Mutating a minibinder against the glutamate mutase sigma subunit

The target is the glutamate mutase sigma subunit from Porphyromonas.

Target sequence: MESKKTTTGKASDITIVIGVIGADAHAVGNKIIDYALNDAGYHVINLGVMVSQEQYIEAAIETNADAILVSSMYGQGEIDCQGLRDKCNEAGLKGIPLFAGGNLVVGKQKFEDVLERFKKMGFDYVYPPGTPIETTIADIDKTFGIKR

Starting binder sequence: NLEEEFRDFKRYYRRFIESYGDPDPDLEAEMKEIISLFRAYKRSTDPEIKEELEEEIRFFMRELKEFMEMLIRRAERQ

Predicted starting complex, target first:
């Protein structure tokens, strides 16, 4: 078994901070994620929309969050996510799993290239537009050793 | 094509509203955004801009349909 945290096996022991990063007010995708994660048993801290990097970090510290899941819906996600890993490390959240999804970049780009750039920025999981939420949940389950 | 997809999507949305009542404020806001994007798509003459708008419109139509389906499932549990 591989896990970056204790081998609790229970989703209810895992706290995930979610939100929509940057000057982005598109709430619908984030609500879907919130619903799906709660239905899977995770403890969700939903920051809503127009979330700054500092707000994710402060919430993660305050709640002892185990992961941060960033959504971007209007194509500026790469810009908005720049430096987040470094800020997490500086704030005492070293190694915290970072997930990114939604509509992260504008225009026709091969997702493999987008993925590579986000991985270099320090994201652990990066999802193309239209990824089924079940895929994201499965990756989170694997990260924390959750048995279904 | 996008025009047919958007026409079908609007029909789905109308049926949802007729069946399930007042929309969630966020649902209505995203529907307005999709309409605005489609208008921009129709006005644009630049192929690269039209392609970007098309991808964005399809993304949001997919998301909003998933949200409506979620709301339907929640209503049916009552």
């Amino acid at each position: 078994m591989e896990s970056k945290k204790t081998t609790t096996g229970k989703a209810s022991d895992i706290t995930i901070v979610i939100g929509v990063i940057g000057a982005d007010a598109h709430a619908v995708g984030n609500k879907i994620i919130d619903y799906a994660l709660n239905d899977a048993g995770y403890h969700v801290i939903n920051l809503g929309v127009m979330v700054s990097q500092e707000q994710y970090i402060e919430a993660a510290i305050e709640t002892n969050a185990d992961a941060i899941l960033v959504s971007s819906m209007y194509g500026q996600g790469e810009i908005d996510c720049q430096g987040l890993r470094d800020k997490c490390n500086e704030a005492g959240l070293k190694g915290i799993p970072l997930f990114a999804g939604g509509n992260l970049v504008v225009g026709k780009q091969k997702f493999e290239d987008v993925l590579e750039r986000f991985k270099k920025m320090g994201f652990d999981y990066v999802y193309p537009p239209g990824t089924p939420i079940e895929t994201t949940i499965a990756d989170i389950d694997k990260t924390f050793g959750i048995k279904r | 094509n996008l025009e047919e997809e958007f026409r079908d999507f609007k029909r789905y949305y109308r049926r949802f509203i007729e069946s399930y009542g007042d929309p969630d404020p966020d649902l209505e806001a995203e529907m307005k955004e999709i309409i605005s994007l489609f208008r921009a798509y129709k006005r644009s003459t630049d192929p690269e801009i039209k392609e970007e708008l098309e991808e964005e419109i399809r993304f949001f139509m997919r998301e909003l349909k998933e949200f409506m389906e979620m709301l339907i499932r929640r209503a049916e549990r009552q």

All structures and binding changes here are computed by a model, not measured.

The first variant combines E30S and F59S. In the starting design, binder Glu30 rests against target Val28, and Phe59 covers the target's Met73, Gly102, Asn103 and Pro129. Relative to the start, the pair makes the predicted interaction much weaker. Ser30 only grazes Val28 and Ser59 has no lasting contact, so the loss of the ring's broad nonpolar surface is a likely cause.

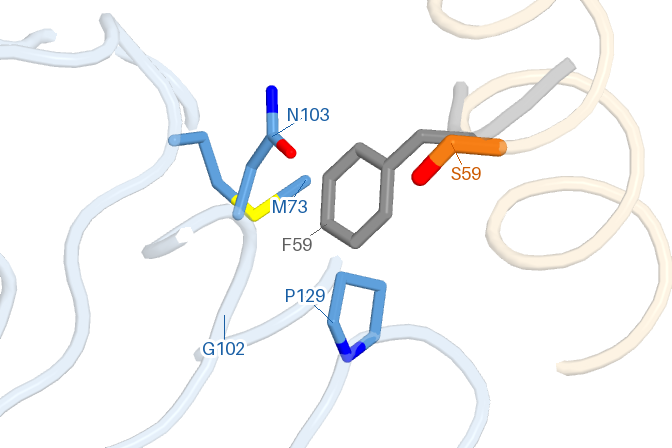
F59S beside target Met73, Gly102, Asn103 and Pro129, with the old side chain gray, the new one orange and the target's residues blue. Here and below, any dashes link polar atoms that lie close in one sampled model; the description keeps to bonds found in a majority of the models.

Next come E33M, R62D and F67L. Glu33 brushes target His26, Arg62 lies against target Gly130, and Phe67 meets the target's helical Val28, Lys31 and Ile32. The model rates this variant as affinity-lowering. Met33 settles against His26 and Leu67 adds target Tyr35 to the old contacts, but Asp62 leaves Gly130, and binder Phe59 loses target Gly102. Aspartate is probably too short to reach that loop.

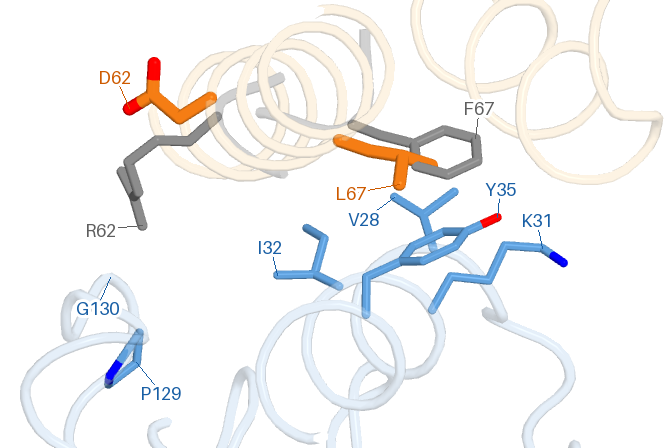
F67L and R62D with target Val28, Lys31, Ile32, Tyr35, Pro129 and Gly130.

E30Y and R77W replace the glutamate beside target Val28 and an arginine with no stable target contact. The variant is predicted to lose a great deal of affinity. Trp77 finds no partner. Tyr30 reaches target His26 as well as Val28, but binder Asp26, Phe60 and Leu64 lose target Ala27, Met73 and Val28, respectively. The bulky ring may be displacing its neighbors.

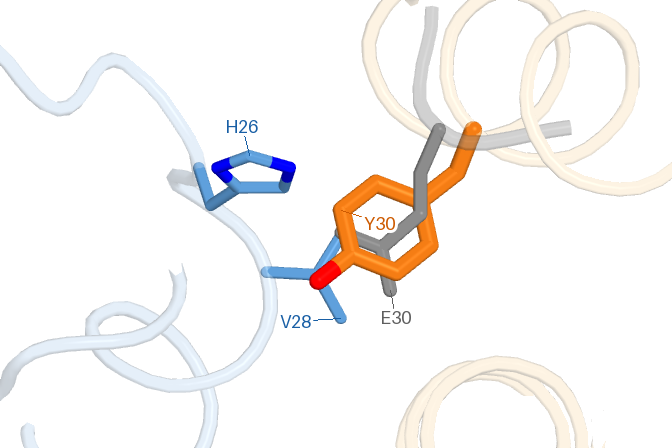
E30Y with target His26 and Val28.

D26N and R62E alter Asp26, which touches target Ala27 and forms a salt bridge with target Lys31, and Arg62 at target Gly130. Bearing both, the binder is expected to bind far less strongly. Neutral Asn26 cannot keep the salt bridge and Glu62 does not hold Gly130, and either loss could be responsible.

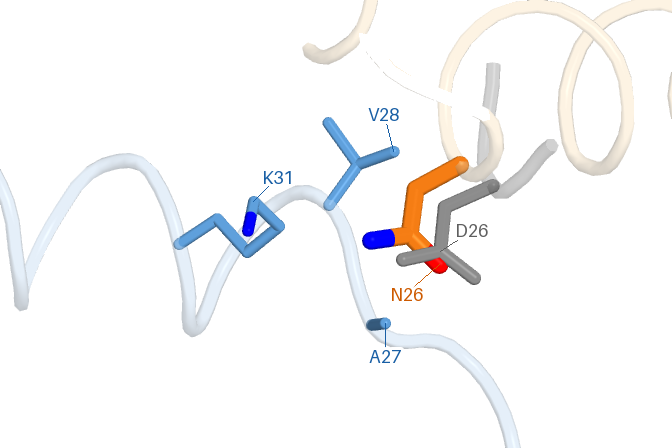
D26N with target Ala27, Val28 and Lys31.

F59V, L64F and F67Y change Phe59 on the target's Met73 patch, Leu64 at target Val28, and Phe67 against the target helix. Together they are predicted to be highly detrimental to binding. The model cannot place this binder reliably, so there are no contacts to explain the result.

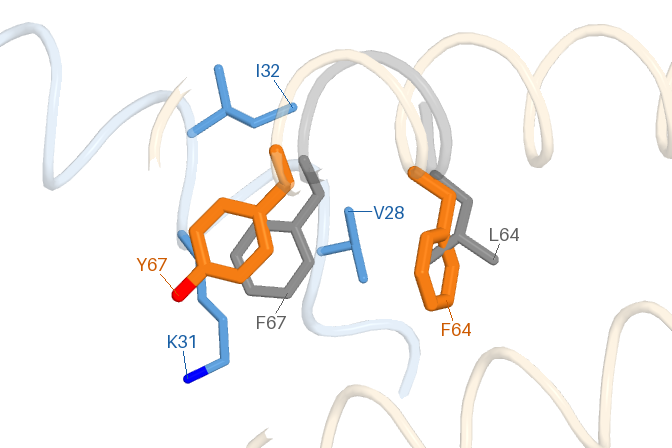
F67Y and L64F with target Val28, Lys31 and Ile32.

D26Q and F59T revisit the aspartate paired with target Lys31 and the ring over target Met73. Relative to the running best, they make the modelled interaction much weaker. Gln26 touches Lys31 without a salt bridge, and Thr59 only skims target Met73 and Asn103. New hydrogen bonds, from binder Asp24 to target Tyr35 and binder Glu30 to target His26, apparently cannot compensate.

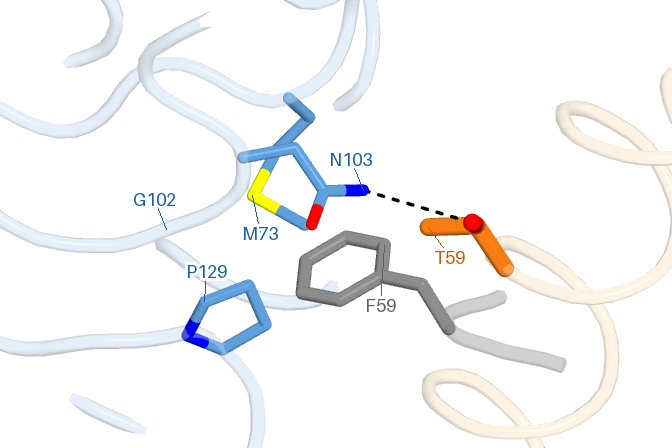
F59T with target Met73, Gly102, Asn103 and Pro129.

E51D shortens a glutamate that forms a salt bridge with target Lys108, and R77E reverses the charge of the unengaged Arg77. The model classes the pair as affinity-enhancing, and it becomes the running best. Asp51 hardly reaches Lys108, while Glu77 hydrogen-bonds to target Tyr35 but sits near the like charge of target Asp39. These mixed changes do not clearly explain the gain, though they suggest the Glu51 salt bridge is dispensable.

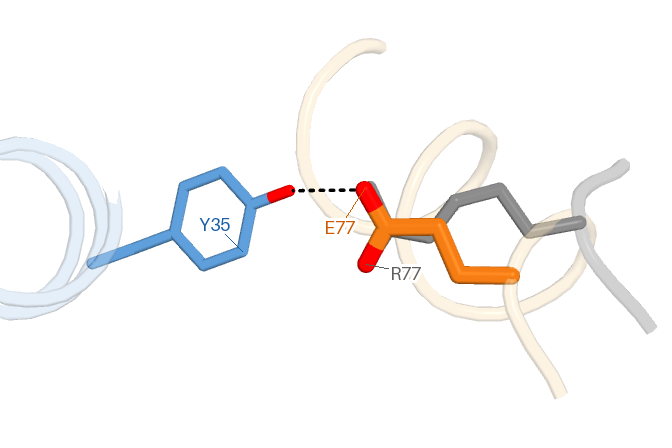
R77E with target Tyr35.

On that background, R62W replaces the arginine at target Gly130, and E77A removes the glutamate near target Tyr35 and Asp39. This variant is expected to gain affinity and is carried forward. Trp62 spans target Gly130 and Thr131, plausibly because a flat ring fits well over the exposed backbone of a glycine loop. Ala77 gives up the hydrogen bond but also the repulsion, and binder Arg74 now forms a salt bridge with Asp39. Binder Phe67 also gains Tyr35, and binder Glu33 hydrogen-bonds to target His26. Either mutation could account for the improvement.

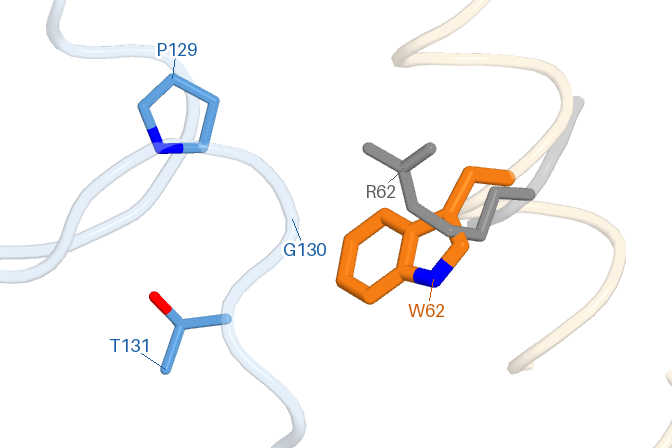
R62W with target Pro129, Gly130 and Thr131.

F59S, W62Q and F67W change the rings that meet the target's Met73 patch, Gly130 loop and Ile32 helix. With these substitutions, the binder is predicted to bind far less strongly. No trustworthy placement emerges, so the individual effects are unknown.

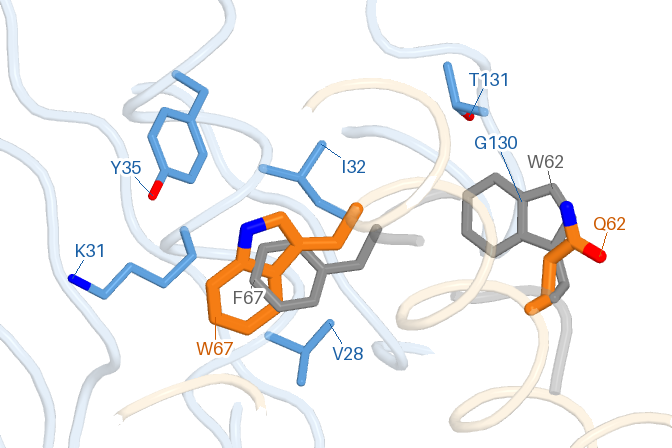
F67W and W62Q with target Val28, Lys31, Ile32, Tyr35, Gly130 and Thr131.

The next variant carries E52Q, F67L and R74P. Glu52 grazes target Gly107, Phe67 extends from target Val28 to Tyr35, and Arg74 touches Tyr35 and pairs with target Asp39. By prediction, the combination is detrimental to binding. Leu67 falls short of Tyr35, and neither Gln52 nor Pro74 engages the target. The lost salt bridge probably contributes, and proline may also distort the binder's third helix.

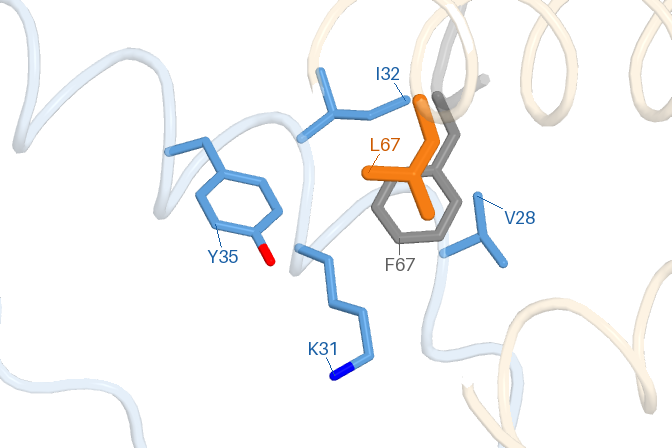
F67L with target Val28, Lys31, Ile32 and Tyr35.

E30D shortens the side chain at target Val28, and F60E replaces a ring lying against target His26 and Met73. They make the computed interaction much weaker than that of the running best. Asp30 keeps Val28, but Glu60 loses Met73 and only brushes His26, and binder Glu33 loses its hydrogen bond. A carboxylate is probably a poor partner for the nonpolar methionine.

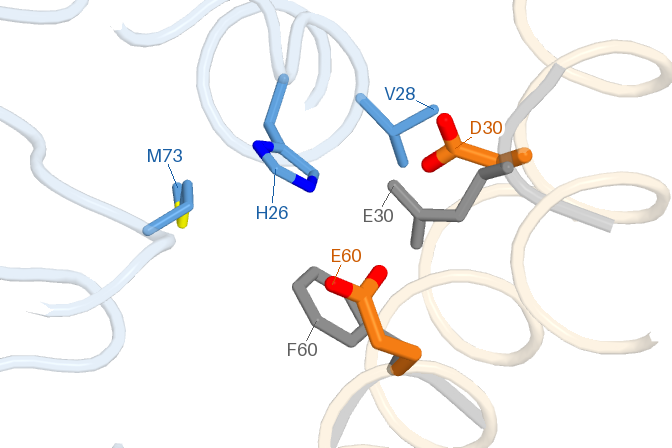
F60E and E30D with target His26, Val28 and Met73.

D24Q alters a loop aspartate that also pairs with target Lys31, and W62T removes the ring over target Gly130 and Thr131. The model marks the variant as strongly affinity-lowering. Neither new residue keeps hold of the target, so the cost likely comes from the lost charge pair, the uncovered loop or both.

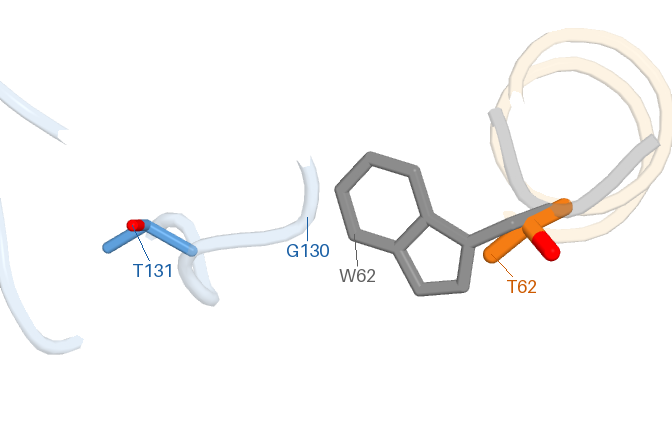
W62T with target Gly130 and Thr131.

E30M and E55Q replace the glutamate at target Val28 and another that skims target Gly107. The variant is predicted to lose affinity. Gln55 behaves like its predecessor. Met30 adds target His26, but binder Asp26, Phe60 and Leu64 lose the same contacts as with Tyr30. This suggests that extra nonpolar surface here comes at the neighbors' expense.

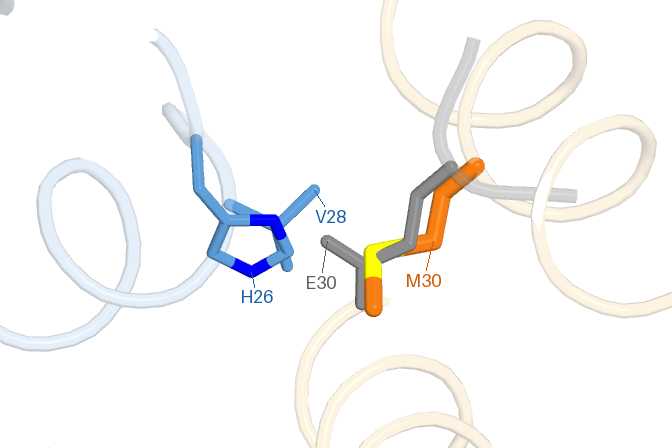
E30M with target His26 and Val28.

L27F, W62S and E66A change Leu27 and Glu66, which lightly touch target Val28 and Ile32, and Trp62 on the target's Gly130 loop. So mutated, the binder is expected to bind much less strongly. Phe27 and Ala66 remain marginal, while Ser62 loses the loop, making the missing tryptophan the likeliest cause.

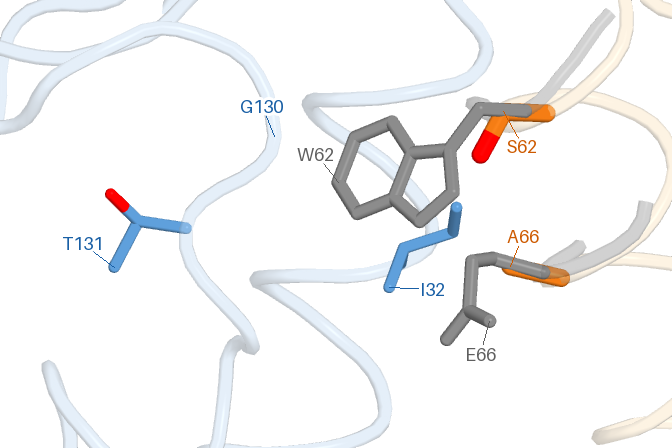
W62S and E66A with target Ile32, Gly130 and Thr131.

E30M returns alongside F59H, changing the residues at target Val28 and the Met73 patch. The pair is predicted to be very detrimental relative to the running best. His59 keeps target Met73, Asn103 and Pro129 but loses Gly102, and binder Asp26 and Leu64 again shed contacts. The drop exceeds that of the previous Met30 variant, suggesting that a smaller, more polar ring suits this patch poorly.

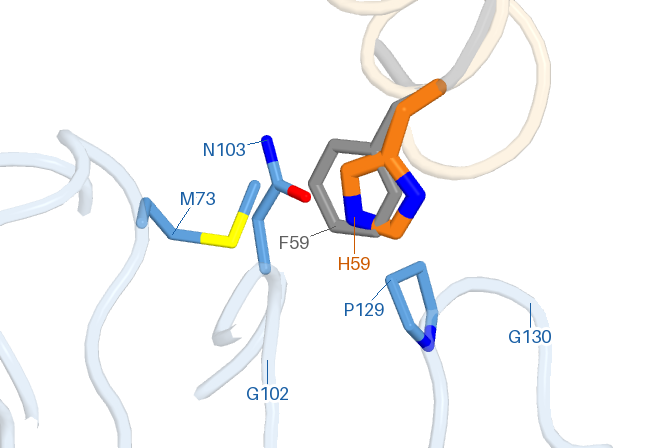
F59H with target Met73, Gly102, Asn103, Pro129 and Gly130.

E30I and F59Y alter the same two sites, joined by E63V at a glutamate that touches target Val28 and hydrogen-bonds to the backbone of target Gly29. They make the predicted interaction far weaker. Tyr59 keeps the phenylalanine's contacts and adds a hydrogen bond to the backbone of target Asn103. However, Val63 leaves Gly29 for Met73, and binder Asp26, Phe60 and Leu64 each lose a partner, so the fault may lie with Ile30 or Val63.

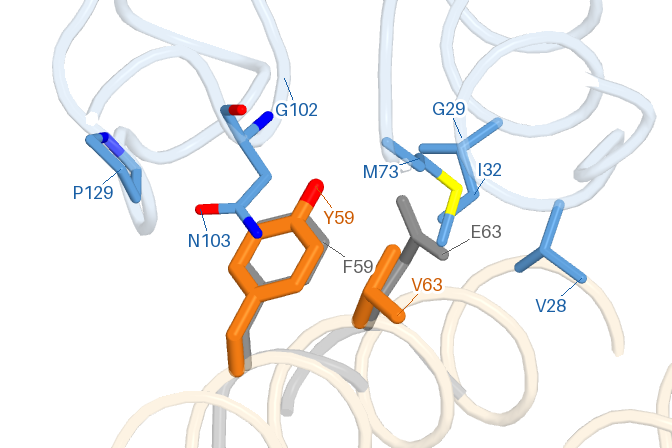
F59Y and E63V with target Val28, Gly29, Ile32, Met73, Gly102, Asn103 and Pro129.

F59L, F60W and F67W replace both phenylalanines around target Met73 and the one against the target helix. The model scores this variant as sharply affinity-lowering. Its position on the target is too uncertain to read contacts from, but hydrophobicity alone does not seem sufficient at these sites.

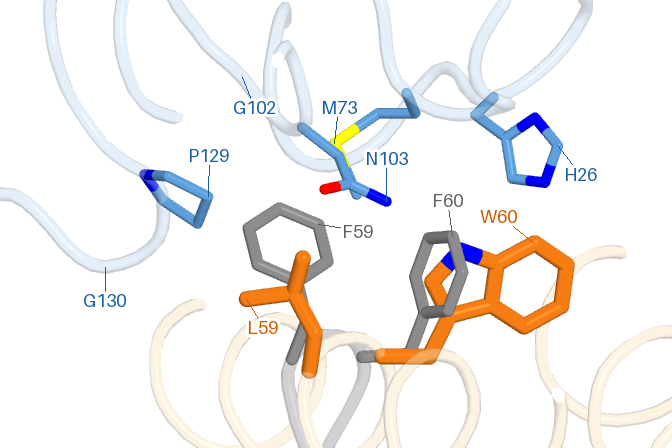
F59L and F60W with target His26, Met73, Gly102, Asn103, Pro129 and Gly130.

A40Q, E63Q and L64N change Ala40, which has no regular target contact, Glu63 at target Val28 and Gly29, and Leu64 at Val28. The variant is predicted to gain affinity and becomes the running best. Gln40 stays uninvolved, Gln63 lies against target Gly29 and Met73, and Asn64 keeps Val28. Binder Glu30, itself unchanged, now touches target His26 and hydrogen-bonds to the backbone of target Ala27 and Val28. Backbone amides at the start of a helix are good partners for a carboxylate, and removing the nearby Glu63 charge may let Glu30 settle there.

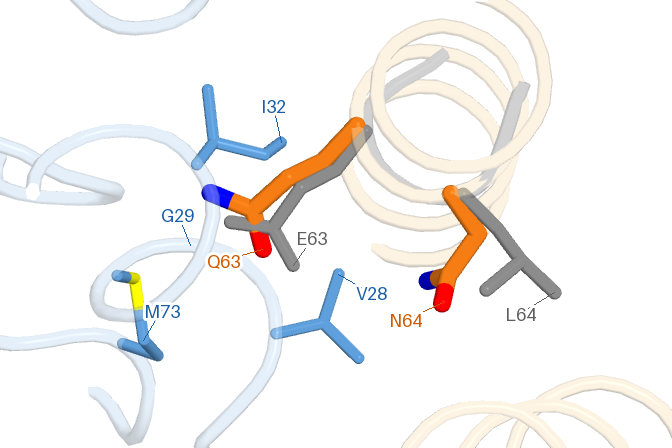
E63Q and L64N with target Val28, Gly29, Ile32 and Met73.

D8A, P23L and E76L replace residues with no persistent target contact. Bearing them, the binder is computed to bind less strongly. The new residues also stay clear of the target, yet binder Glu30 loses target His26 and its hydrogen bond to Ala27, and binder Asp26 fits less closely against target Lys31. The effect appears indirect, perhaps through loosening of the loop that held Pro23.

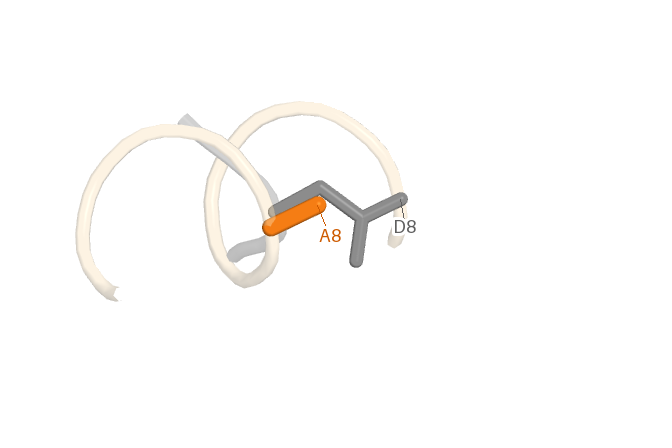
D8A, with no target residue close enough to be drawn.

The best design overall carries A40Q, E51D, R62W, E63Q, L64N and R77A. It is predicted to bind far better than the start, with a confidently modelled interface.

Final binder sequence: NLEEEFRDFKRYYRRFIESYGDPDPDLEAEMKEIISLFRQYKRSTDPEIKDELEEEIRFFMWQNKEFMEMLIRRAEAQ

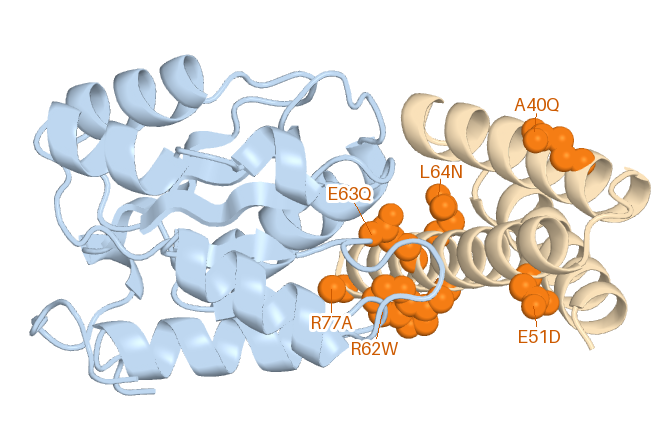
The final complex, with the target pale blue, the binder pale orange and side chains that differ from the start as orange spheres.

The predictions favor an aromatic center: binder Phe59 over target Met73, Gly102, Asn103 and Pro129, Phe60 against target His26 and Met73, Trp62 over target Gly130 and Thr131, and Phe67 along the target helix, with binder Met70 and Leu71 extending the cover over target Tyr35. Around it, they favor binder Asp24 and Asp26 opposite target Lys31, and Arg74 opposite target Asp39. Near the start of the target helix, they favor binder Glu30 for backbone hydrogen bonds, flanked by neutral amides at 63 and 64.

They disfavor small or polar replacements for the rings, bulky or nonpolar residues at binder position 30, neutralizing the aspartates and proline at 74. Because every variant combines mutations, these preferences are inferences, firmest at binder positions 30, 59 and 62, where many different substitutions point the same way.